# Changing an antibody Fv against a UspA family protein

The target is a nucleotide-binding universal stress UspA family protein from Actinomycetota: MNEQEHPGPIVVGIDGSVRSVEALRWAADMARLTGAEVHAVTAWEVPVTIMLVPSYTEADYAREARAVLDRAVAEVQESAADVKIEKHLVQQRPALVLGERAENAQMLVLGSHGRGDLPGMHLGSTASYCVHHAPCPVVVVRGRPA

The starting Fv, numbered sequentially along each chain: VH: EVKLEESGGGLVQPGGSMKLSCAASGFPFSDASMDWVRQSPEKGLEWVAEISPKQFGNAIHYAESVKGRFTVSRDDSKSSVYLQMNSLRAEDTGIYYCSGIKFYYWGQGTLVTVSA VL: QVVLTQSPGIMSASPGEKVTITCSASSSVSEMYWFQQKPGTSPKLWIYSTSKLASGVPARFRGSGSGTSYSLTISRMEAEDAATYYCQQRESEEPTFGGGTKLEIK

Predicted structure:
């Protein structure tokens, strides 16, 4: 297929970890080469245990999630002013959101580990799921890519 | 019953360092954002730093007035949050509060005095 | 940074008087939060999401406003309402507080 005429976005999962910001930076560099947009995606949920605090709402959690996404994008955008980075904030589990977005993506870019992964794993649970199931190429960015 | 207990405050000379601790109990600590807020007669209440829940990668944000000098951290296994303060200035003097779940819970505060 | 300006800085009210404390934001925010603090104690959340009373807050308290103009109202002042009140926004990148309004009982 001639992907130049209809290249999908590069989708990047952002959870606030150092690895996810590194993945975003890598994706921005690749977007420059391919002419693609970058979609920086943060998935978030309100834990049931927190929903019982009356003054704490989905809006409060959404603002926290937005702050994480905004900071990650701002950090990368300083060195990538020529790349269009769209921010996407979605209330849903990460693997489901990323799987959905991957259907129309040129590629999906993830850090090798997220905050919830066990020590000693070679590949985090979200990254492992996406590598096995995503309908597009998946790039896993390790902490110091060459 | 929720409890937040700050410790580590005291008298320190300008340019010095100090580490504050906050021990928490009675709520799901790893699911909560934790903040440091300070209070002085001159500036009133002033937000200092935030460390986000585990879900958001424990992302950290600082007030511009302390960026580069202060470091916040958390240890979810001890239900504790910390504030390392370096290069202290007179204007850092105040009562430092640990706050949880978006300012819903507050500790009693610990006094930090920066004076020659 | 969103600057919150409270007015007045200090005021007195007799029991039964209506009290209004204002909070003006330097740019538009969608919600305002209010804290009560008595001497020697930590702040307590008093009003959240502009108009909702925190647990245990008497019904004589009301929060209102939108955009850049918000207020806390006490329909009938009681002695226990004497305290310092702070407004807070938490929508922008840095949460900020107003300078406080010290409310005294006459």
């Amino acid at each position: 297929m001639n992907e130049q005429e209809h290249p999908g976005p590069i989708v990047v999962g952002i959870d606030g970890s150092v690895r996810s910001v590194e993945a975003l930076r890598w994706a921005a560099d690749m977007a420059r080469l391919t002419g693609a947009e970058v979609h920086a995606v943060t998935a978030w949920e309100v834990p049931v245990t927190i929903m019982l605090v009356p003054s704490y709402t989905e809006a409060d959690y959404a603002r926290e999630a937005r702050a994480v996404l905004d900071r990650a994008v701002a950090e990368v955008q300083e060195s990538a002013a020529d790349v269009k980075i769209e921010k996407h904030l979605v209330q849903q589990r990460p693997a489901l959101v990323l799987g959905e977005r991957a259907e129309n993506a040129q590629m999906l870019v993830l850090g090798s580990h997220g905050r919830g992964d066990l020590p000693g794993m070679h590949l985090g649970s979200t990254a492992s799921y996406c590598v096995h199931h995503a309908p597009c190429p998946v790039v896993v960015v390790r902490g110091r890519p060459a | 019953e929720v409890k937040l207990e700050e410790s580590g405050g005291g008298l320190v000379q300008p340019g010095g360092s100090m580490k504050l601790s906050c021990a928490a109990s009675g709520f799901p600590f790893s699911d909560a954002s934790m903040d440091w807020v300070r209070q002085s007669p001159e500036k009133g209440l002033e937000w200092v730093a935030e460390i986000s829940p585990k879900q958001f990668g424990n992302a950290i944000h600082y007030a511009e007035s302390v960026k580069g000098r202060f470091t916040v951290s958390r240890d979810d296994s001890k239900s504790s949050v910390y504030l390392q303060m370096n290069s202290l200035r007179a204007e850092d003097t105040g009562i430092y509060y640990c706050s949880g779940i978006k300012f819903y819970y507050w500790g009693q505060g610990t006094l930090v005095t920066v004076s020659a | 940074q969103v600057v919150l300006t409270q007015s007045p800085g200090i005021m007195s009210a007799s029991p039964g008087e209506k009290v209004t404390i204002t909070c003006s934001a330097s740019s538009s925010v969608s919600e305002m939060y209010w804290f009560q603090q008595k001497p020697g104690t930590s702040p307590k959340l008093w009003i959240y999401s502009t108009s909702k009373l925190a647990s245990g807050v008497p019904a004589r308290f009301r929060g209102s406003g939108s955009g850049t103009s918000y207020s806390l109202t006490i329909s009938r002042m009681e002695a226990e309402d004497a305290a310092t009140y702070y407004c807070q926004q938490r929508e922008s990148e840095e949460p900020t507080f107003g300078g406080g309004t010290k409310l005294e009982i006459k």

Every structure and binding outcome here is computed, and none is measured.

## Threonine in place of heavy Phe56, histidine in place of heavy Lys102

Problem: Phe56 rests against target Trp44, Tyr61, Glu64, Ala65 and Val68. Lys102 touches target Tyr56 and salt-bridges Glu64. Do these changes strengthen binding?

Solution: No, predicted binding weakens, and the starting design remains the current lead. No reliable pose emerges, so lost aromatic packing and charge pairing are only possible causes.

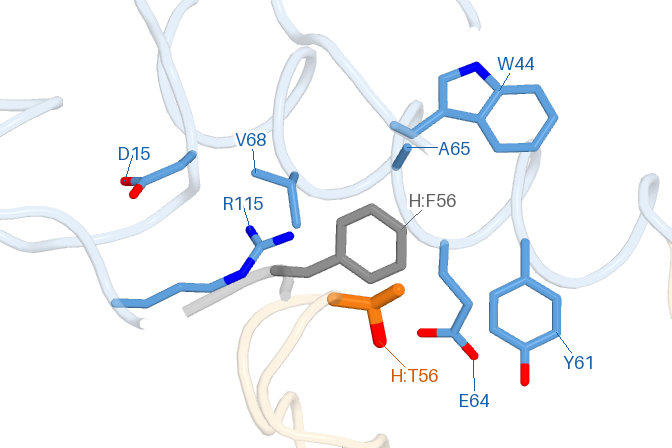
Threonine (orange) in place of heavy Phe56 (gray), with target Trp44, Tyr61 and Val68 (blue). These views use one predicted model apiece and draw its polar contacts as dashes; the description keeps to bonds found in a majority of the models.

## Serine in place of heavy Pro53, phenylalanine in place of heavy Ile101

Problem: Pro53 grazes target Tyr61 and Glu64, while Ile101 meets target Val53 and Tyr56. Does binding survive intact?

Solution: Yes, it is predicted to improve, and both changes are kept. Phe101 retains the same partners, Ser53 makes no lasting contact, and heavy Tyr105 gains a hydrogen bond to target Leu52's backbone. These contacts do not clearly explain the gain.

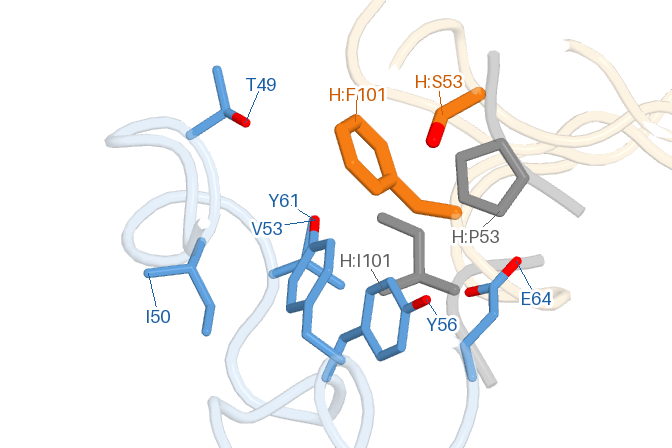
Heavy-chain phenylalanine in place of Ile101 and serine in place of Pro53, with target Tyr56 and Glu64.

## Glutamate in place of heavy Asp31, tyrosine in place of heavy Gln55

Problem: Asp31 touches target Pro47 and hydrogen-bonds Thr49. Gln55 hydrogen-bonds target Glu45's backbone. Does this candidate bind better or worse than the current lead?

Solution: Worse, in the prediction. Both new side chains only brush the target. The lost hydrogen bonds may outweigh a new salt bridge between light Arg90 and target Asp60.

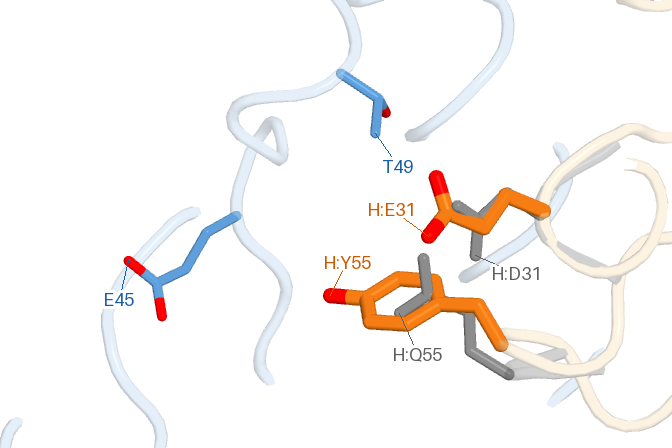
Heavy-chain tyrosine in place of Gln55 and glutamate in place of Asp31, old binder overlaid on the new pose, with target Glu45 and Thr49.

## Leucine in place of heavy Phe56, asparagine in place of heavy Lys102

Problem: Phe56 covers the patch around target Trp44 and Val68, and Lys102 touches target Tyr56. Do these changes give better affinity?

Solution: No, predicted affinity is far poorer. The pose is uncertain, but leucine may be a poor substitute for the broad ring, or asparagine too short.

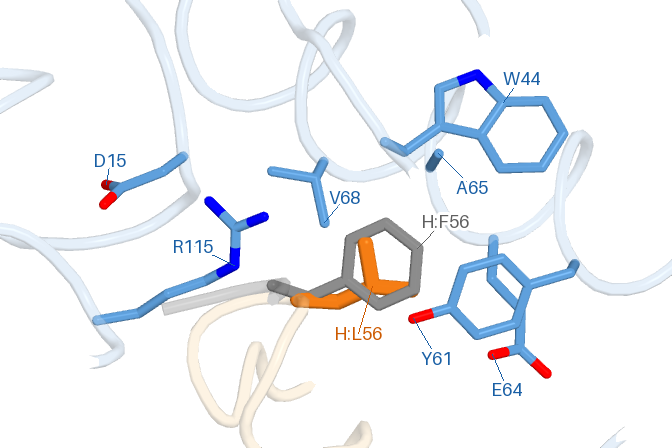
Leucine in place of heavy Phe56, with target Trp44, Tyr61 and Val68.

## Methionine in place of heavy Gln55, asparagine in place of heavy Gly57, aspartate in place of light Arg90

Problem: Gln55 and Gly57 hydrogen-bond the backbones of target Glu45 and Asp15, respectively. Arg90 has no stable partner. Do these changes strengthen binding?

Solution: Yes, modelled binding strengthens, and all three carry forward. Met55 lies against target Trp44, Glu45 and Pro47. Asn57 hydrogen-bonds target Asp15's backbone and side chain, and Asp90 salt-bridges target Arg63. Packing and polar pairing may both contribute.

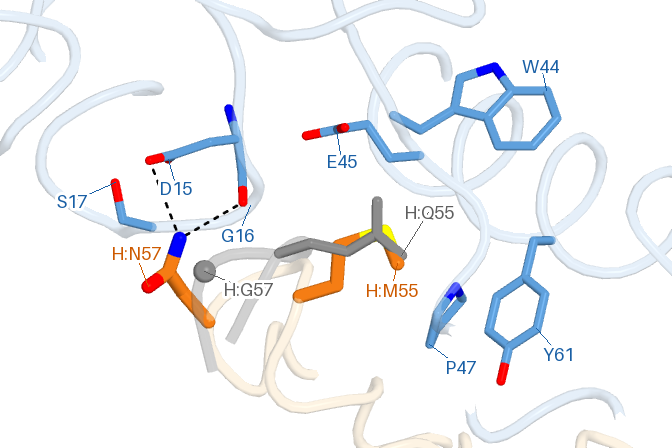
Heavy-chain methionine in place of Gln55 and asparagine in place of Gly57, with target Asp15, Trp44 and Pro47.

## Alanine in place of heavy Phe101, asparagine in place of heavy Tyr104, arginine in place of light Tyr48

Problem: Phe101 touches target Val53 and Tyr56. Both binder tyrosines meet target Ser55, and Tyr104 also touches target Tyr56 and hydrogen-bonds Asp60. Does binding survive intact?

Solution: Yes, computed binding improves, making this the current lead. Ala101 still touches target Tyr56, and Asn104 keeps the hydrogen bond. Arg48 salt-bridges target Asp60 and hydrogen-bonds Ser55's backbone, suggesting this patch rewards polar partners over bulk.

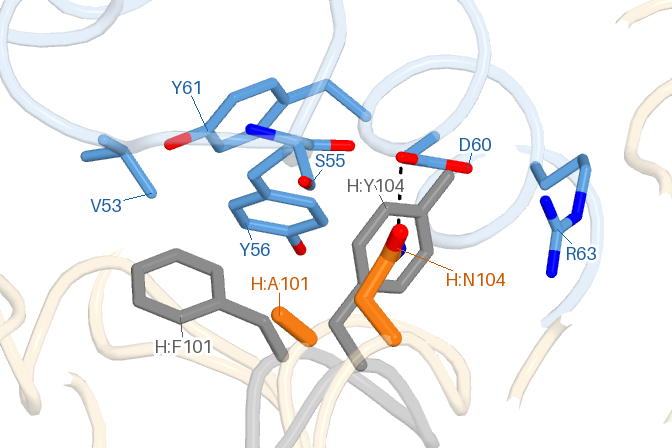
Heavy-chain asparagine in place of Tyr104 and alanine in place of Phe101, with target Tyr56 and Asp60.

## Leucine in place of heavy Ala32, tryptophan in place of heavy Ser53, tyrosine in place of light Glu31

Problem: Ala32 skims target Tyr56, and Glu31 skims target Arg63. Ser53 now hydrogen-bonds target Glu64 through its own backbone and hydroxyl. Does this candidate bind better or worse?

Solution: Far worse, by prediction. Leu32 and Trp53 both reach target Tyr61, while Tyr31 finds no partner. Trp53 still bonds target Glu64 but loses the backbone bond, perhaps because its bulk shifts the loop.

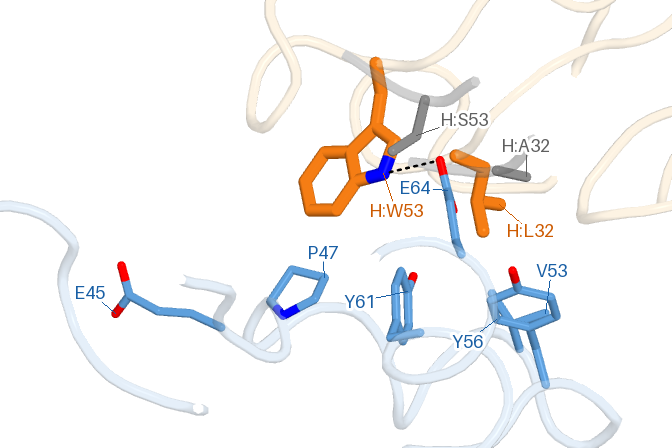
Heavy-chain tryptophan in place of Ser53 and leucine in place of Ala32, with target Tyr61 and Glu64.

## Isoleucine in place of heavy Ser53, phenylalanine in place of heavy Asn57, histidine in place of heavy Ala59

Problem: Ser53 hydrogen-bonds target Glu64, Asn57 bonds target Asp15 and Arg115, and Ala59 touches target Gly16. Do these changes give better affinity?

Solution: No, expected affinity is much poorer. Ile53 meets target Tyr61, Phe57 meets target Ser17, Gly114 and Arg115, and His59 meets target Arg71. This packing apparently cannot replace the lost hydrogen bonds.

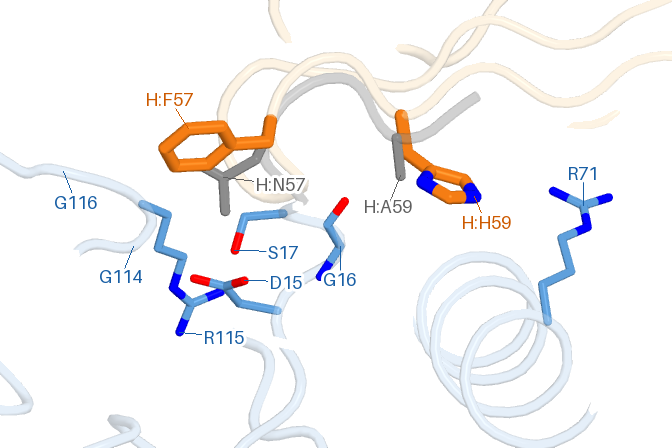
Heavy-chain phenylalanine in place of Asn57 and histidine in place of Ala59, with target Asp15, Arg71 and Arg115.

## Arginine in place of heavy Ser53, proline in place of light Asp90

Problem: Ser53 hydrogen-bonds target Glu64, and Asp90 salt-bridges target Arg63. Do these changes strengthen binding?

Solution: No, predicted binding weakens sharply. Arg53 salt-bridges target Glu64 but loses serine's backbone bond, and Pro90 touches target Arg63 without pairing its charge. Either loss could be responsible.

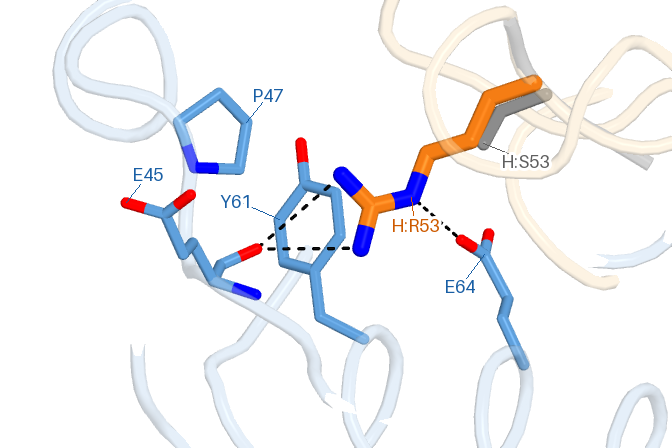
Arginine in place of heavy Ser53, with target Glu45, Tyr61 and Glu64.

## Tryptophan in place of both heavy Glu50 and heavy Met55

Problem: Glu50 salt-bridges target Arg71, and Met55 touches target Trp44, Glu45 and Pro47. Does binding survive intact?

Solution: Yes, modelled binding improves, and both changes stay. Trp50 covers target Ala67, Val68 and Arg71. Trp55 meets target Pro47, Tyr61 and Arg115, its backbone bonding the last. Broader packing probably helps, as may removing a negative charge near target Glu64.

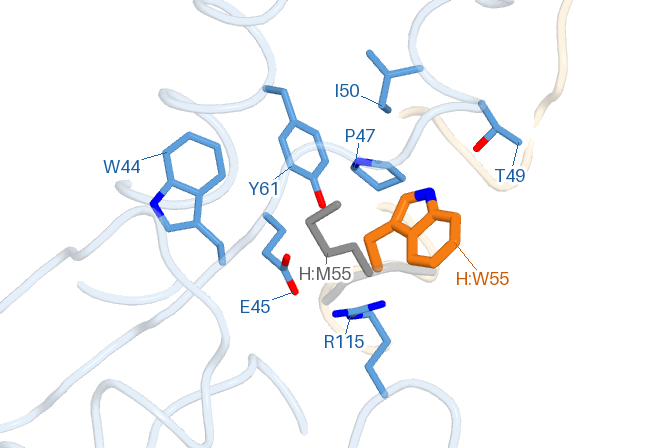
Tryptophan in place of heavy Met55, with target Pro47, Tyr61 and Arg115.

## Glutamine in place of heavy Tyr105, glutamate in place of light Tyr33, asparagine in place of light Asp90

Problem: Tyr105 lies against target Val53 and Pro54. Tyr33 hydrogen-bonds target Arg63, which Asp90 salt-bridges. Does this candidate bind better or worse?

Solution: Much worse, as computed. None of the replacements holds a contact. Light Glu31 pairs with target Arg63 instead, seemingly too little compensation.

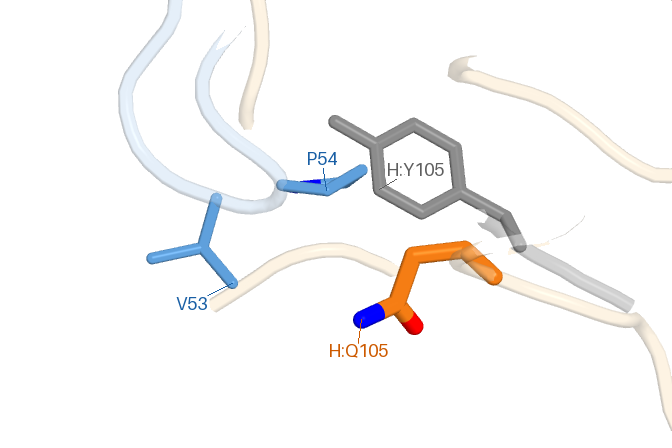
Glutamine in place of heavy Tyr105, with target Val53 and Pro54.

## Histidine in place of heavy Asp31, glycine in place of heavy Ser53, glutamate in place of light Asp90

Problem: Asp31 hydrogen-bonds target Thr49, Ser53 bonds target Glu64, and Asp90 salt-bridges target Arg63. Do these changes give better affinity?

Solution: No, predicted affinity falls steeply. His31 and Glu90 preserve their pairings, but Gly53 loses contact, making the missing serine a plausible, though unisolated, cause.

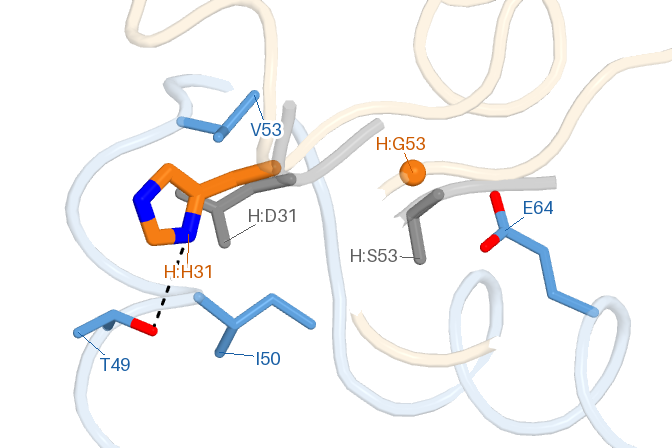
Heavy-chain histidine in place of Asp31 and glycine in place of Ser53, with target Thr49 and Glu64.

## Arginine in place of heavy Ala101, tryptophan in place of light Tyr33, aspartate in place of light Ser92

Problem: Ala101 touches target Tyr56, Tyr33 hydrogen-bonds target Arg63, and Ser92 grazes target Arg71. Do these changes strengthen binding?

Solution: No, modelled binding is far weaker. Arg101 salt-bridges target Asp60, but Trp33 loses the hydrogen bond and Asp92 merely brushes target Asp70. Packing on target Trp44, Leu52 and Pro54 also diminishes, so added bulk may shift the binder.

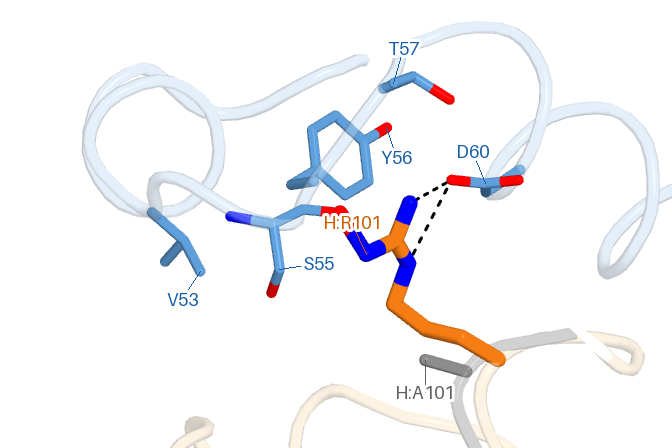
Arginine in place of heavy Ala101, with target Ser55, Tyr56 and Asp60.

## Methionine in place of heavy Trp55, tyrosine in place of heavy Asn104

Problem: Trp55 meets target Pro47, Tyr61 and Arg115. Asn104 touches target Ser55 and hydrogen-bonds Asp60. Does binding survive intact?

Solution: No, it is predicted to weaken. Tyr104 keeps both partners, while Met55 trades target Arg115 for Trp44, possibly an unfavorable exchange.

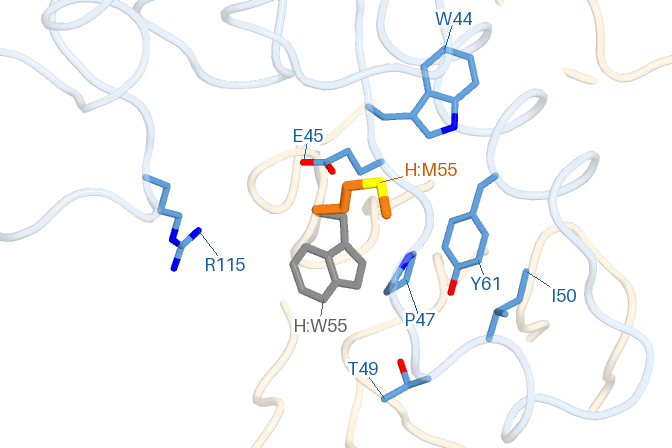
Methionine in place of heavy Trp55, with target Trp44, Pro47 and Arg115.

## Tyrosine in place of heavy Phe56, histidine in place of heavy Asn57

Problem: Phe56's partners include target Trp44 and Tyr61. Asn57 hydrogen-bonds target Asp15 and Arg115. Does this candidate bind better or worse?

Solution: Far worse, in the model. Tyr56 loses both aromatic partners, perhaps to accommodate its hydroxyl. His57 still bonds target Asp15's side chain but loses the bonds to the target backbone.

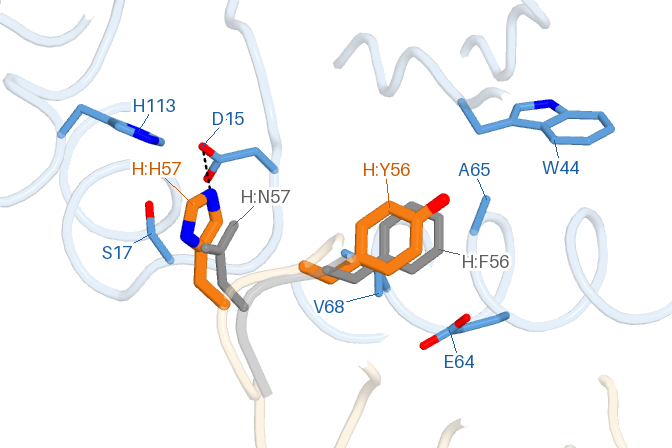
Heavy-chain tyrosine in place of Phe56 and histidine in place of Asn57, with target Asp15 and Trp44.

## What this target wants from a binder

The best design is the candidate that introduces heavy Trp50 and Trp55, predicted to bind far better than the start, with a confidently modelled interface: VH: EVKLEESGGGLVQPGGSMKLSCAASGFPFSDASMDWVRQSPEKGLEWVAWISSKWFNNAIHYAESVKGRFTVSRDDSKSSVYLQMNSLRAEDTGIYYCSGAKFNYWGQGTLVTVSA VL: QVVLTQSPGIMSASPGEKVTITCSASSSVSEMYWFQQKPGTSPKLWIRSTSKLASGVPARFRGSGSGTSYSLTISRMEAEDAATYYCQQDESEEPTFGGGTKLEIK

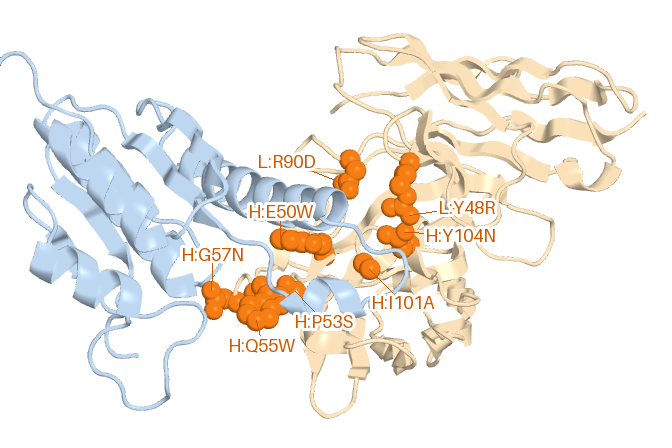
The final complex, with the target pale blue, the binder pale orange and changed side chains as orange spheres.

Because changes come in groups, individual preferences are inferences. The predictions favor aromatic heavy Trp50, Trp55 and Phe56 against the target's Tyr61 to Arg71 helix and nearby Trp44 and Pro47. They also favor compact hydrogen-bonding residues: heavy Ser53 for target Glu64, and heavy Asn57 for target Asp15 and Arg115.

Target Asp60 suits light Arg48 and heavy Asn104, while target Arg63 suits light Asp90 and Tyr33. Heavy Tyr105 covers target Val53 and Pro54, and alanine suffices at heavy 101.

The predictions discourage replacing heavy Phe56, putting bulk or glycine at heavy 53, placing rings at heavy 57, or sacrificing established hydrogen bonds for a new salt bridge.